Biochemist: The target is a TerB family tellurite resistance protein from a Myxococcales bacterium: MSRKPPSTSTIQQPMTDEDRVDLGAIAFVFLACSELTDCDLSSAEMGAIVSRIHTWLPVGDEPAVERALRAAVAEYEALETAEARLDQLGAHAARLRARLNHEQRTRIITDLITIAEADGRVLDAERGFIEAAARTFEVDLCACDPRASDPRACS

The starting minibinder is: MKKLLKEIRELIKKLLKLTKKVDDEKEFDKELKAAEKRLKYYEKKVDKADDGGSSIYIGAIFSLAIAKFLLIRYRRIAKNLKKINQ

Structural biologist: All the structures and binding effects we discuss are computed, and none is measured.

Biochemist: What does I58M+I61F+I66V do to the starting design, our first template?

Structural biologist: It underperforms in silico. In the template's third helix, Ile58 rests against the target's Gly90, Ala93, Ala94 and Thr136, Ile61 against Ala132 and Arg135, and Ile66 against Leu86 and Phe129. The candidate has no reliable pose, so its contacts are unknown. Reshaping these side chains together may spoil a close fit.

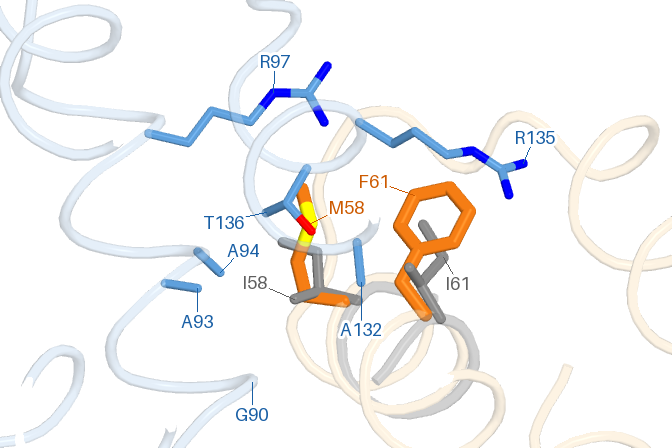
I58M and I61F near the target's Ala94, Ala132 and Arg135, with old side chains gray, new ones orange and target residues blue. Throughout, dashed lines are the polar contacts of just the one model drawn; the text follows the consensus of the predictions, so the two can differ.

Biochemist: And S55F+I61V+F62N?

Structural biologist: This candidate underperforms badly in silico and cannot be placed with confidence. The template's Ser55 touches the target's Ala91, while its Phe62 sits among Leu89, Phe129, Ala132 and Ala133. Polar asparagine would suit that greasy patch poorly, though the other swaps could share the blame.

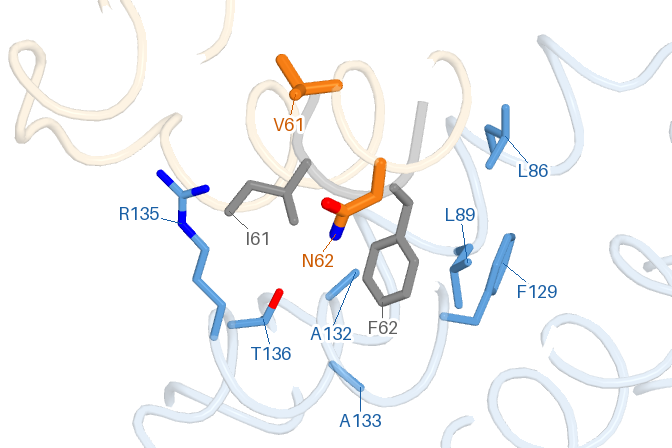
F62N and I61V, laid onto the template's pose, near the target's Leu89, Phe129 and Ala132.

Biochemist: What about I58T+I61S+S63I?

Structural biologist: It underperforms in silico, again with an uncertain pose. Two isoleucines that cover target surface become smaller and polar, while the binder's Ser63, which only grazes the target's Leu86, becomes bulky. Either lost packing or crowding could be responsible.

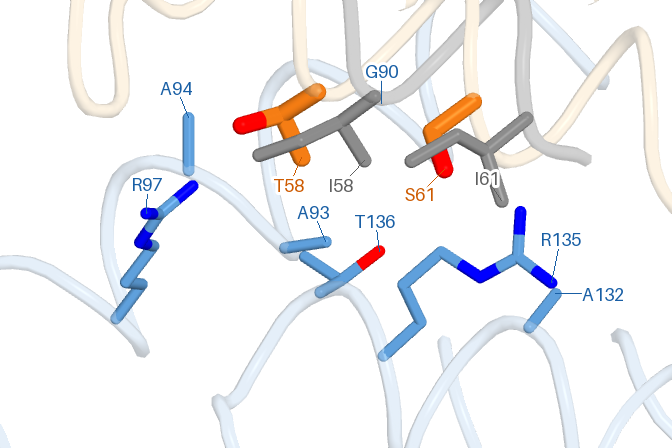
I58T and I61S near the target's Ala93, Ala94 and Arg135.

Biochemist: Suppose we take D47Y+F62W+A65V.

Structural biologist: That underperforms the template in silico, and no dependable pose emerges. Tyrosine cannot keep the salt bridge from Asp47, in the binder's second helix, to the target's Arg135. Tryptophan may overfill the space around position 62, and valine adds bulk where the binder's Ala65 skims the target's Gly128 and Ala132.

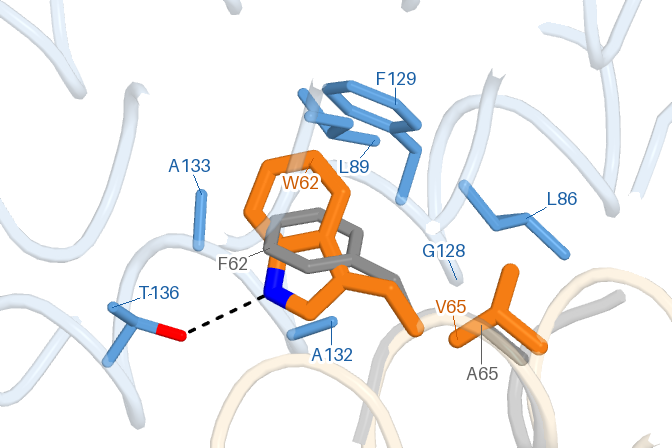
F62W and A65V near the target's Gly128, Phe129 and Ala132.

Biochemist: How does I61L+A65R fare?

Structural biologist: It outperforms by a wide margin in silico and becomes the template. The binder's Arg65 reaches much farther than alanine, lying against the target's Ala132 and Arg135 and hydrogen bonding to Thr136, despite the nearby positive charge of Arg135. Leu61 keeps none of isoleucine's contacts.

The pose also shifts. The binder's Phe62 adds the target's Ala93 and Thr136, its Ile58 trades Gly90 and Ala93 for Arg97, and its Tyr57 loses a hydrogen bond to Arg135. Arginine looks like the main contributor, but this pair alone cannot establish that.

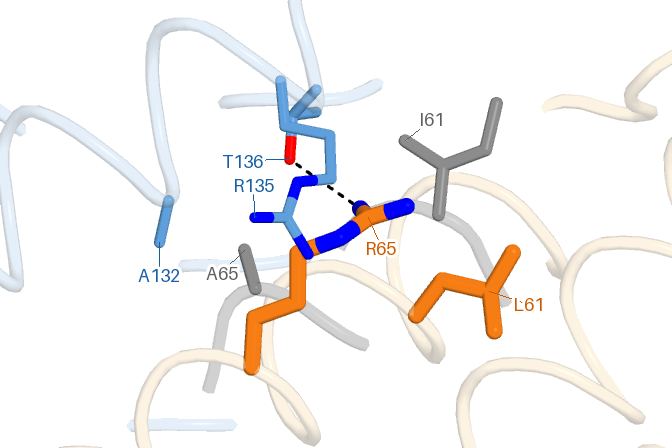
A65R and I61L, with the old binder laid onto the new pose, near the target's Ala132, Arg135 and Thr136.

Biochemist: With that template, what comes of L70K+R76L?

Structural biologist: In silico it underperforms heavily. The binder's Lys70 still touches the target's Leu36, but puts a charge where leucine offered a nonpolar partner. Arg76 was only brushing the target's Asp124 and Ala125, and Leu76 holds no lasting contact. The binder's Arg73 also lets go of the target's Thr37, so that edge of the interface seems to loosen despite new contacts elsewhere.

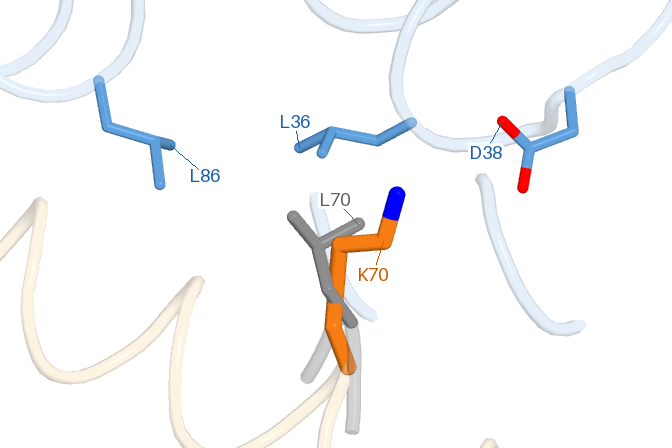
L70K near the target's Leu36, Asp38 and Leu86.

Biochemist: And S63K+R76H?

Structural biologist: It underperforms severely in silico, with no trustworthy pose. The template's Ser63 nestles against the target's Leu86 and hydrogen bonds to its backbone, a spot that may be too tight for lysine. Histidine at 76 also largely removes a positive charge near the target's Asp124.

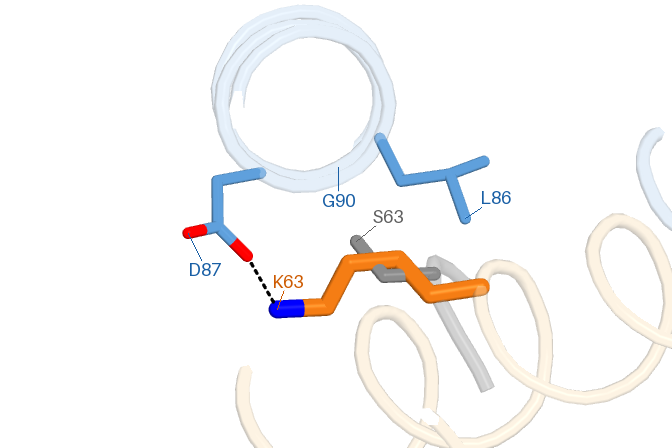
S63K near the target's Leu86, Asp87 and Gly90.

Biochemist: What happens with R65L+I66K?

Structural biologist: The candidate underperforms sharply in silico, and its placement is unresolved. Leucine cannot make Arg65's hydrogen bond to the target's Thr136. Lysine brings a charge to where the binder's Ile66 meets the target's Leu86 and Phe129, and burying an unpaired charge is generally costly.

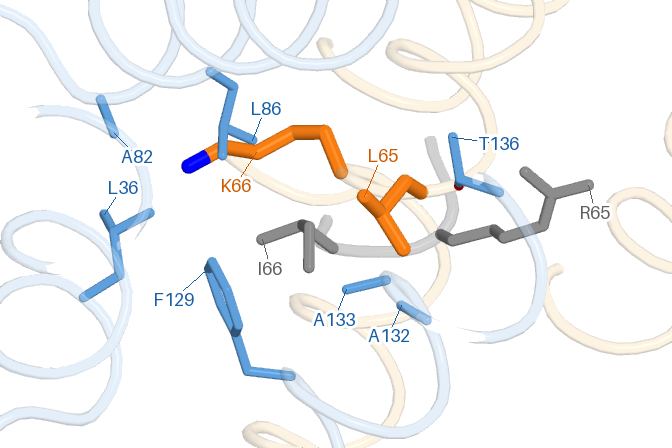
I66K and R65L, laid onto the template's pose, near the target's Leu86, Phe129 and Thr136.

Biochemist: R65E+R73H reverses the charge at 65. What is the result?

Structural biologist: It underperforms in silico. The binder's Glu65 forms a salt bridge with the target's Arg135, but lacks arginine's packing and its bond to Thr136. His73 keeps contact with the target's Ala125 while losing Thr37, including a backbone hydrogen bond. The binder's Glu7 also ends up near the target's Glu66, a like charge. The salt bridge apparently cannot offset all this.

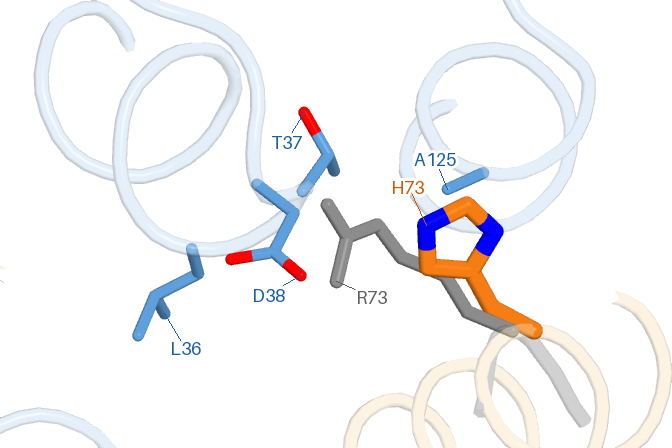
R73H near the target's Thr37 and Ala125.

Biochemist: How about R65I+I66M?

Structural biologist: It underperforms in silico by a long way, without a credible pose. Both new side chains are nonpolar, but isoleucine lacks Arg65's reach and hydrogen bonding, and flexible methionine may fit the target's Leu86 and Phe129 differently from Ile66. Their effects cannot be separated.

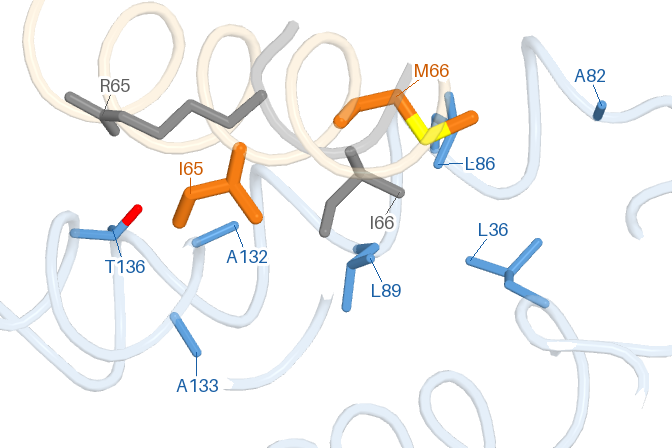
R65I and I66M, laid onto the template's pose, near the target's Leu86, Ala132 and Thr136.

Biochemist: And R65K by itself?

Structural biologist: Even this conservative swap underperforms in silico. The binder's Lys65 touches the target's Ala132 but misses Arg135 and Thr136, and its Arg73 slips off the target's Ala125. Since the charge is unchanged, I infer that arginine's length and flat, hydrogen-bonding tip are what matter.

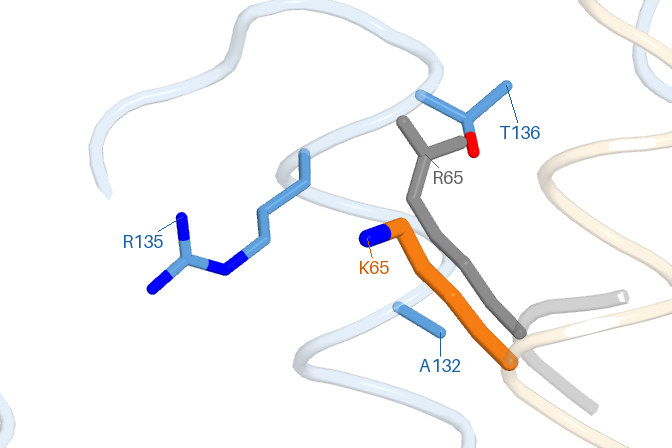
R65K near the target's Ala132, Arg135 and Thr136.

Biochemist: What does F69V do?

Structural biologist: It outperforms in silico, so Val69 enters the template. Valine meets the target's Ala125 and Gly128 just as phenylalanine did. Those small residues offer a shallow surface, where a compact side chain may sit more easily. Elsewhere, the binder's Arg9, Leu11 and Arg38 gain the target's Met46, Arg70 and Ala82, respectively, while its Ser63 packs less against Leu86.

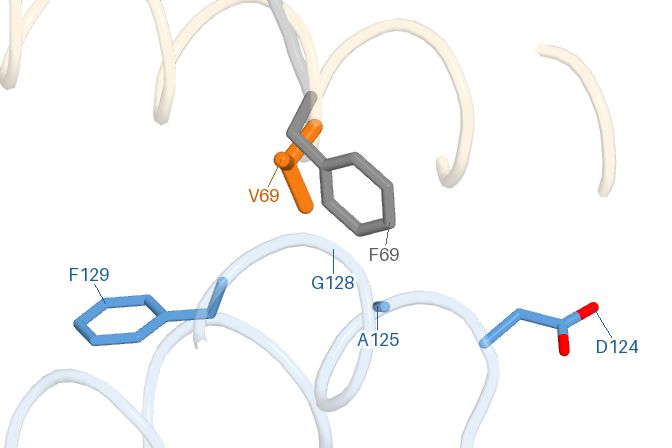
F69V near the target's Ala125 and Gly128.

Biochemist: What is the outcome for L15A+L16N+I66V?

Structural biologist: It underperforms markedly in silico. In the binder's first helix, Leu15 and Leu16 touched the target's Tyr76 and Leu41; their replacements make no stable contact. The pose moves, and more of that helix's packing disappears. The binder's Val66 retains the target's Leu86, Leu89 and Phe129, so the visible damage centers on the first helix, though valine could contribute.

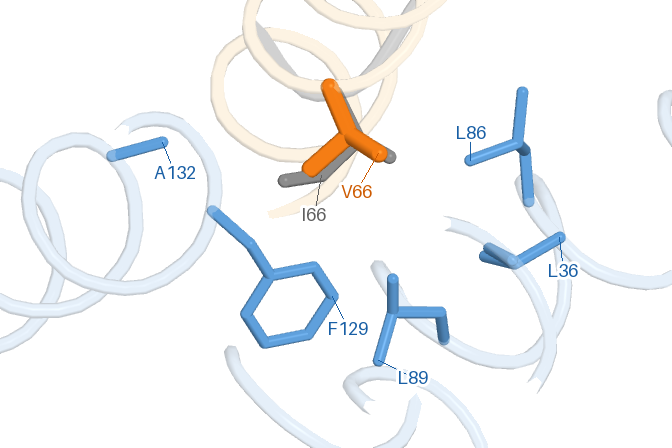
I66V near the target's Leu86, Leu89 and Phe129.

Biochemist: And L16V+D51A+I58V?

Structural biologist: It comes out about level in silico, and the template stays. The binder's Val16 touches the target's Cys39 instead of Leu41, and its Val58 keeps Ala94 and Arg97. Loop position 51 has no persistent target contact either way. Slightly smaller nonpolar residues appear tolerable at 16 and 58.

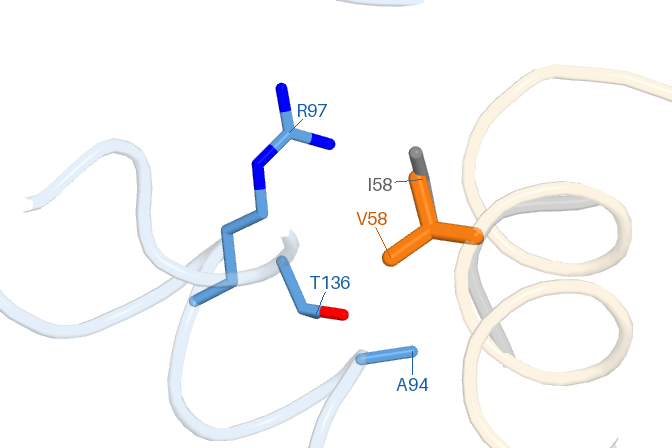
I58V near the target's Ala94 and Arg97.

Biochemist: Where does K14E+R65A+I66V land?

Structural biologist: It underperforms greatly in silico. Binder position 14 stays clear of the target, and Val66 keeps isoleucine's partners. Ala65, however, only grazes the target's Ala132 and Arg135 and cannot bond to Thr136. Losing arginine is the likeliest cause, although every candidate carrying Val66 so far has also lost ground.

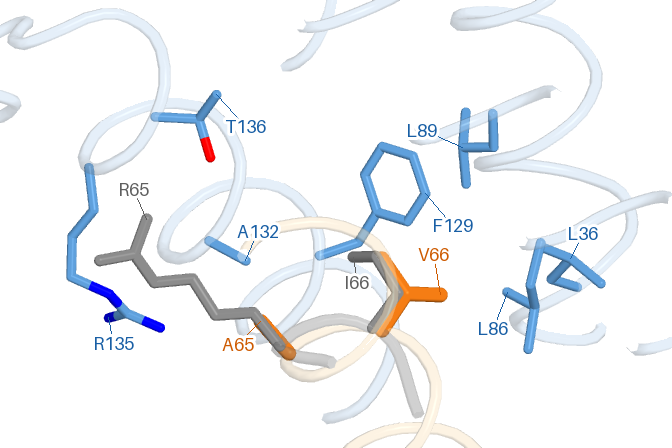
I66V and R65A near the target's Leu86, Phe129 and Thr136.

Biochemist: What about S63A alone?

Structural biologist: It underperforms drastically in silico, leaving the pose in doubt. Alanine removes only the hydroxyl of the binder's Ser63, which hydrogen bonds to the backbone of the target's Leu86. That suggests smallness is not enough here and the bond helps seat the helix. The isoleucine and lysine seen earlier lack that hydroxyl too.

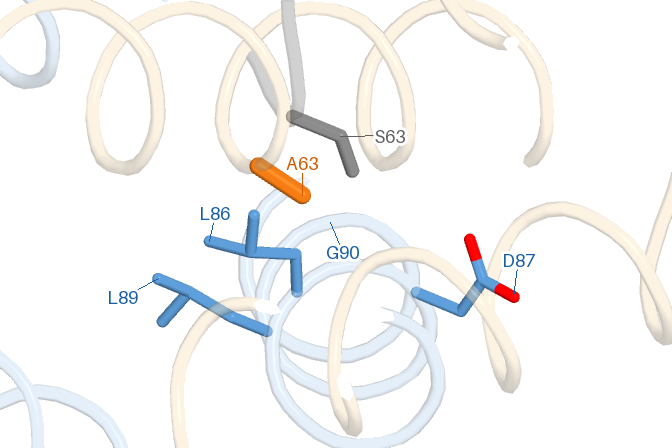
S63A, laid onto the template's pose, near the target's Leu86 and Gly90.

Biochemist: What do you see for K21E+L71I+N80E?

Structural biologist: This one outperforms in silico and takes over as the template. None of these positions steadily touches the target, before or after, so direct contacts do not explain the gain. The pose shifts and the first helix changes partners. It leaves the target's Met46, Val50 and Leu69, while its Arg9 forms a salt bridge with Asp87, its Lys13 meets Glu83 and its Leu16 meets Ala82. No individual swap can be credited.

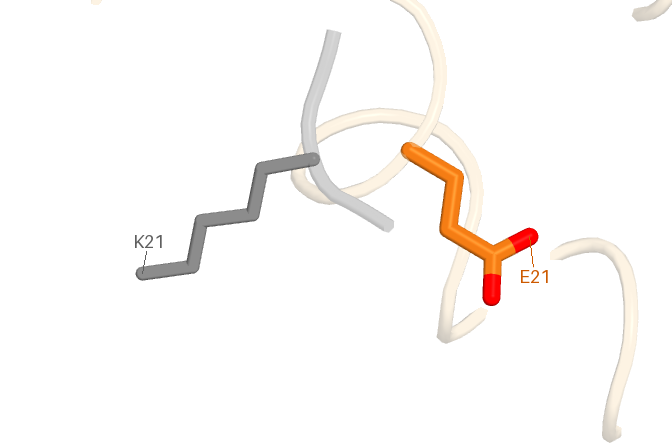
K21E, with the old binder laid onto the new pose and no target residue near enough to draw.

Biochemist: And I58V+R73K?

Structural biologist: In silico it roughly ties, so the template is unchanged. The binder's Val58 keeps the target's Arg97 and adds Ala94. Lys73 preserves arginine's packing against the target's Thr37 and Ala125, with its backbone hydrogen bond moving from Thr37 to Leu36. The binder's Lys13 also gains a salt bridge to the target's Glu83, with no clear net benefit.

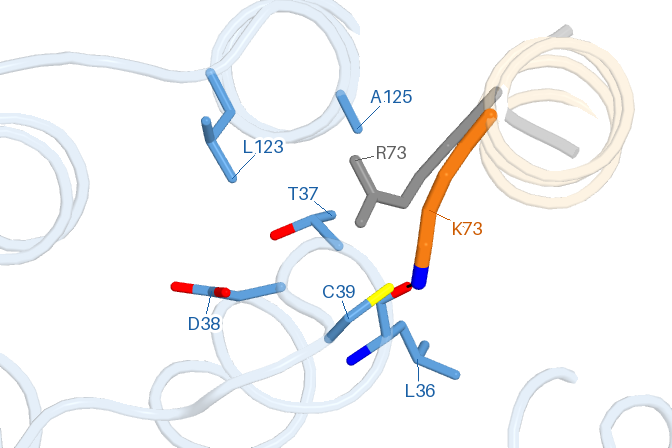
R73K near the target's Leu36, Thr37 and Ala125.

Biochemist: Which design is best overall?

Structural biologist: The template carrying K21E+I61L+A65R+F69V+L71I+N80E. It far outperforms the start in silico, and its predicted interface is confident. Its sequence is: MKKLLKEIRELIKKLLKLTKEVDDEKEFDKELKAAEKRLKYYEKKVDKADDGGSSIYIGALFSLRIAKVLIIRYRRIAKELKKINQ

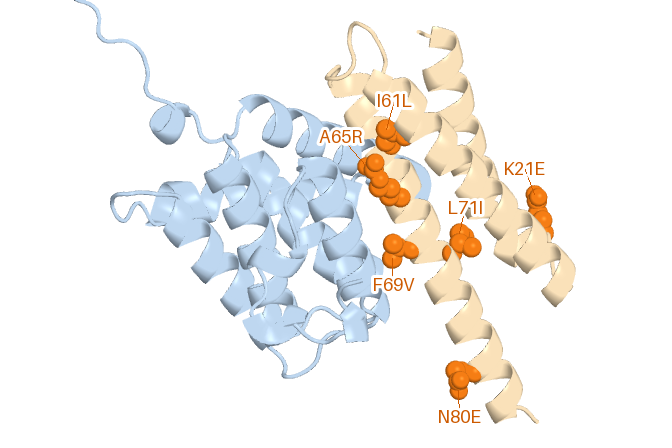
The whole final complex, with the target pale blue, the binder pale orange and side chains that differ from the start as orange spheres.

Biochemist: So what does this target want from a binder?

Structural biologist: The predictions favor a helix with a nonpolar center and precisely placed hydrogen bonds. The binder's Phe62, Ile66 and Leu70 cover the target patch formed by Leu36, Leu86, Leu89, Phe129 and their neighbors. Single swaps give the clearest guidance: serine at 63 for the backbone of the target's Leu86, arginine at 65 to reach Thr136, and compact valine at 69 over Ala125 and Gly128.

Position 58 appears to accept isoleucine or valine, and 73 arginine or lysine. Around the rim, the binder's Leu16 rests on the target's Ala82, Glu83 and Leu86, and its Arg9, Glu43 and Arg76 form salt bridges with Asp87, Arg135 and Asp124, though their separate contributions are untested.

The predictions argue against removing Ser63's hydroxyl or replacing Arg65, even with lysine. Less certainly, because those swaps come in groups, they disfavor polar or charged residues at 62, 66 and 70, and stripping the nonpolar side chains from 15 and 16.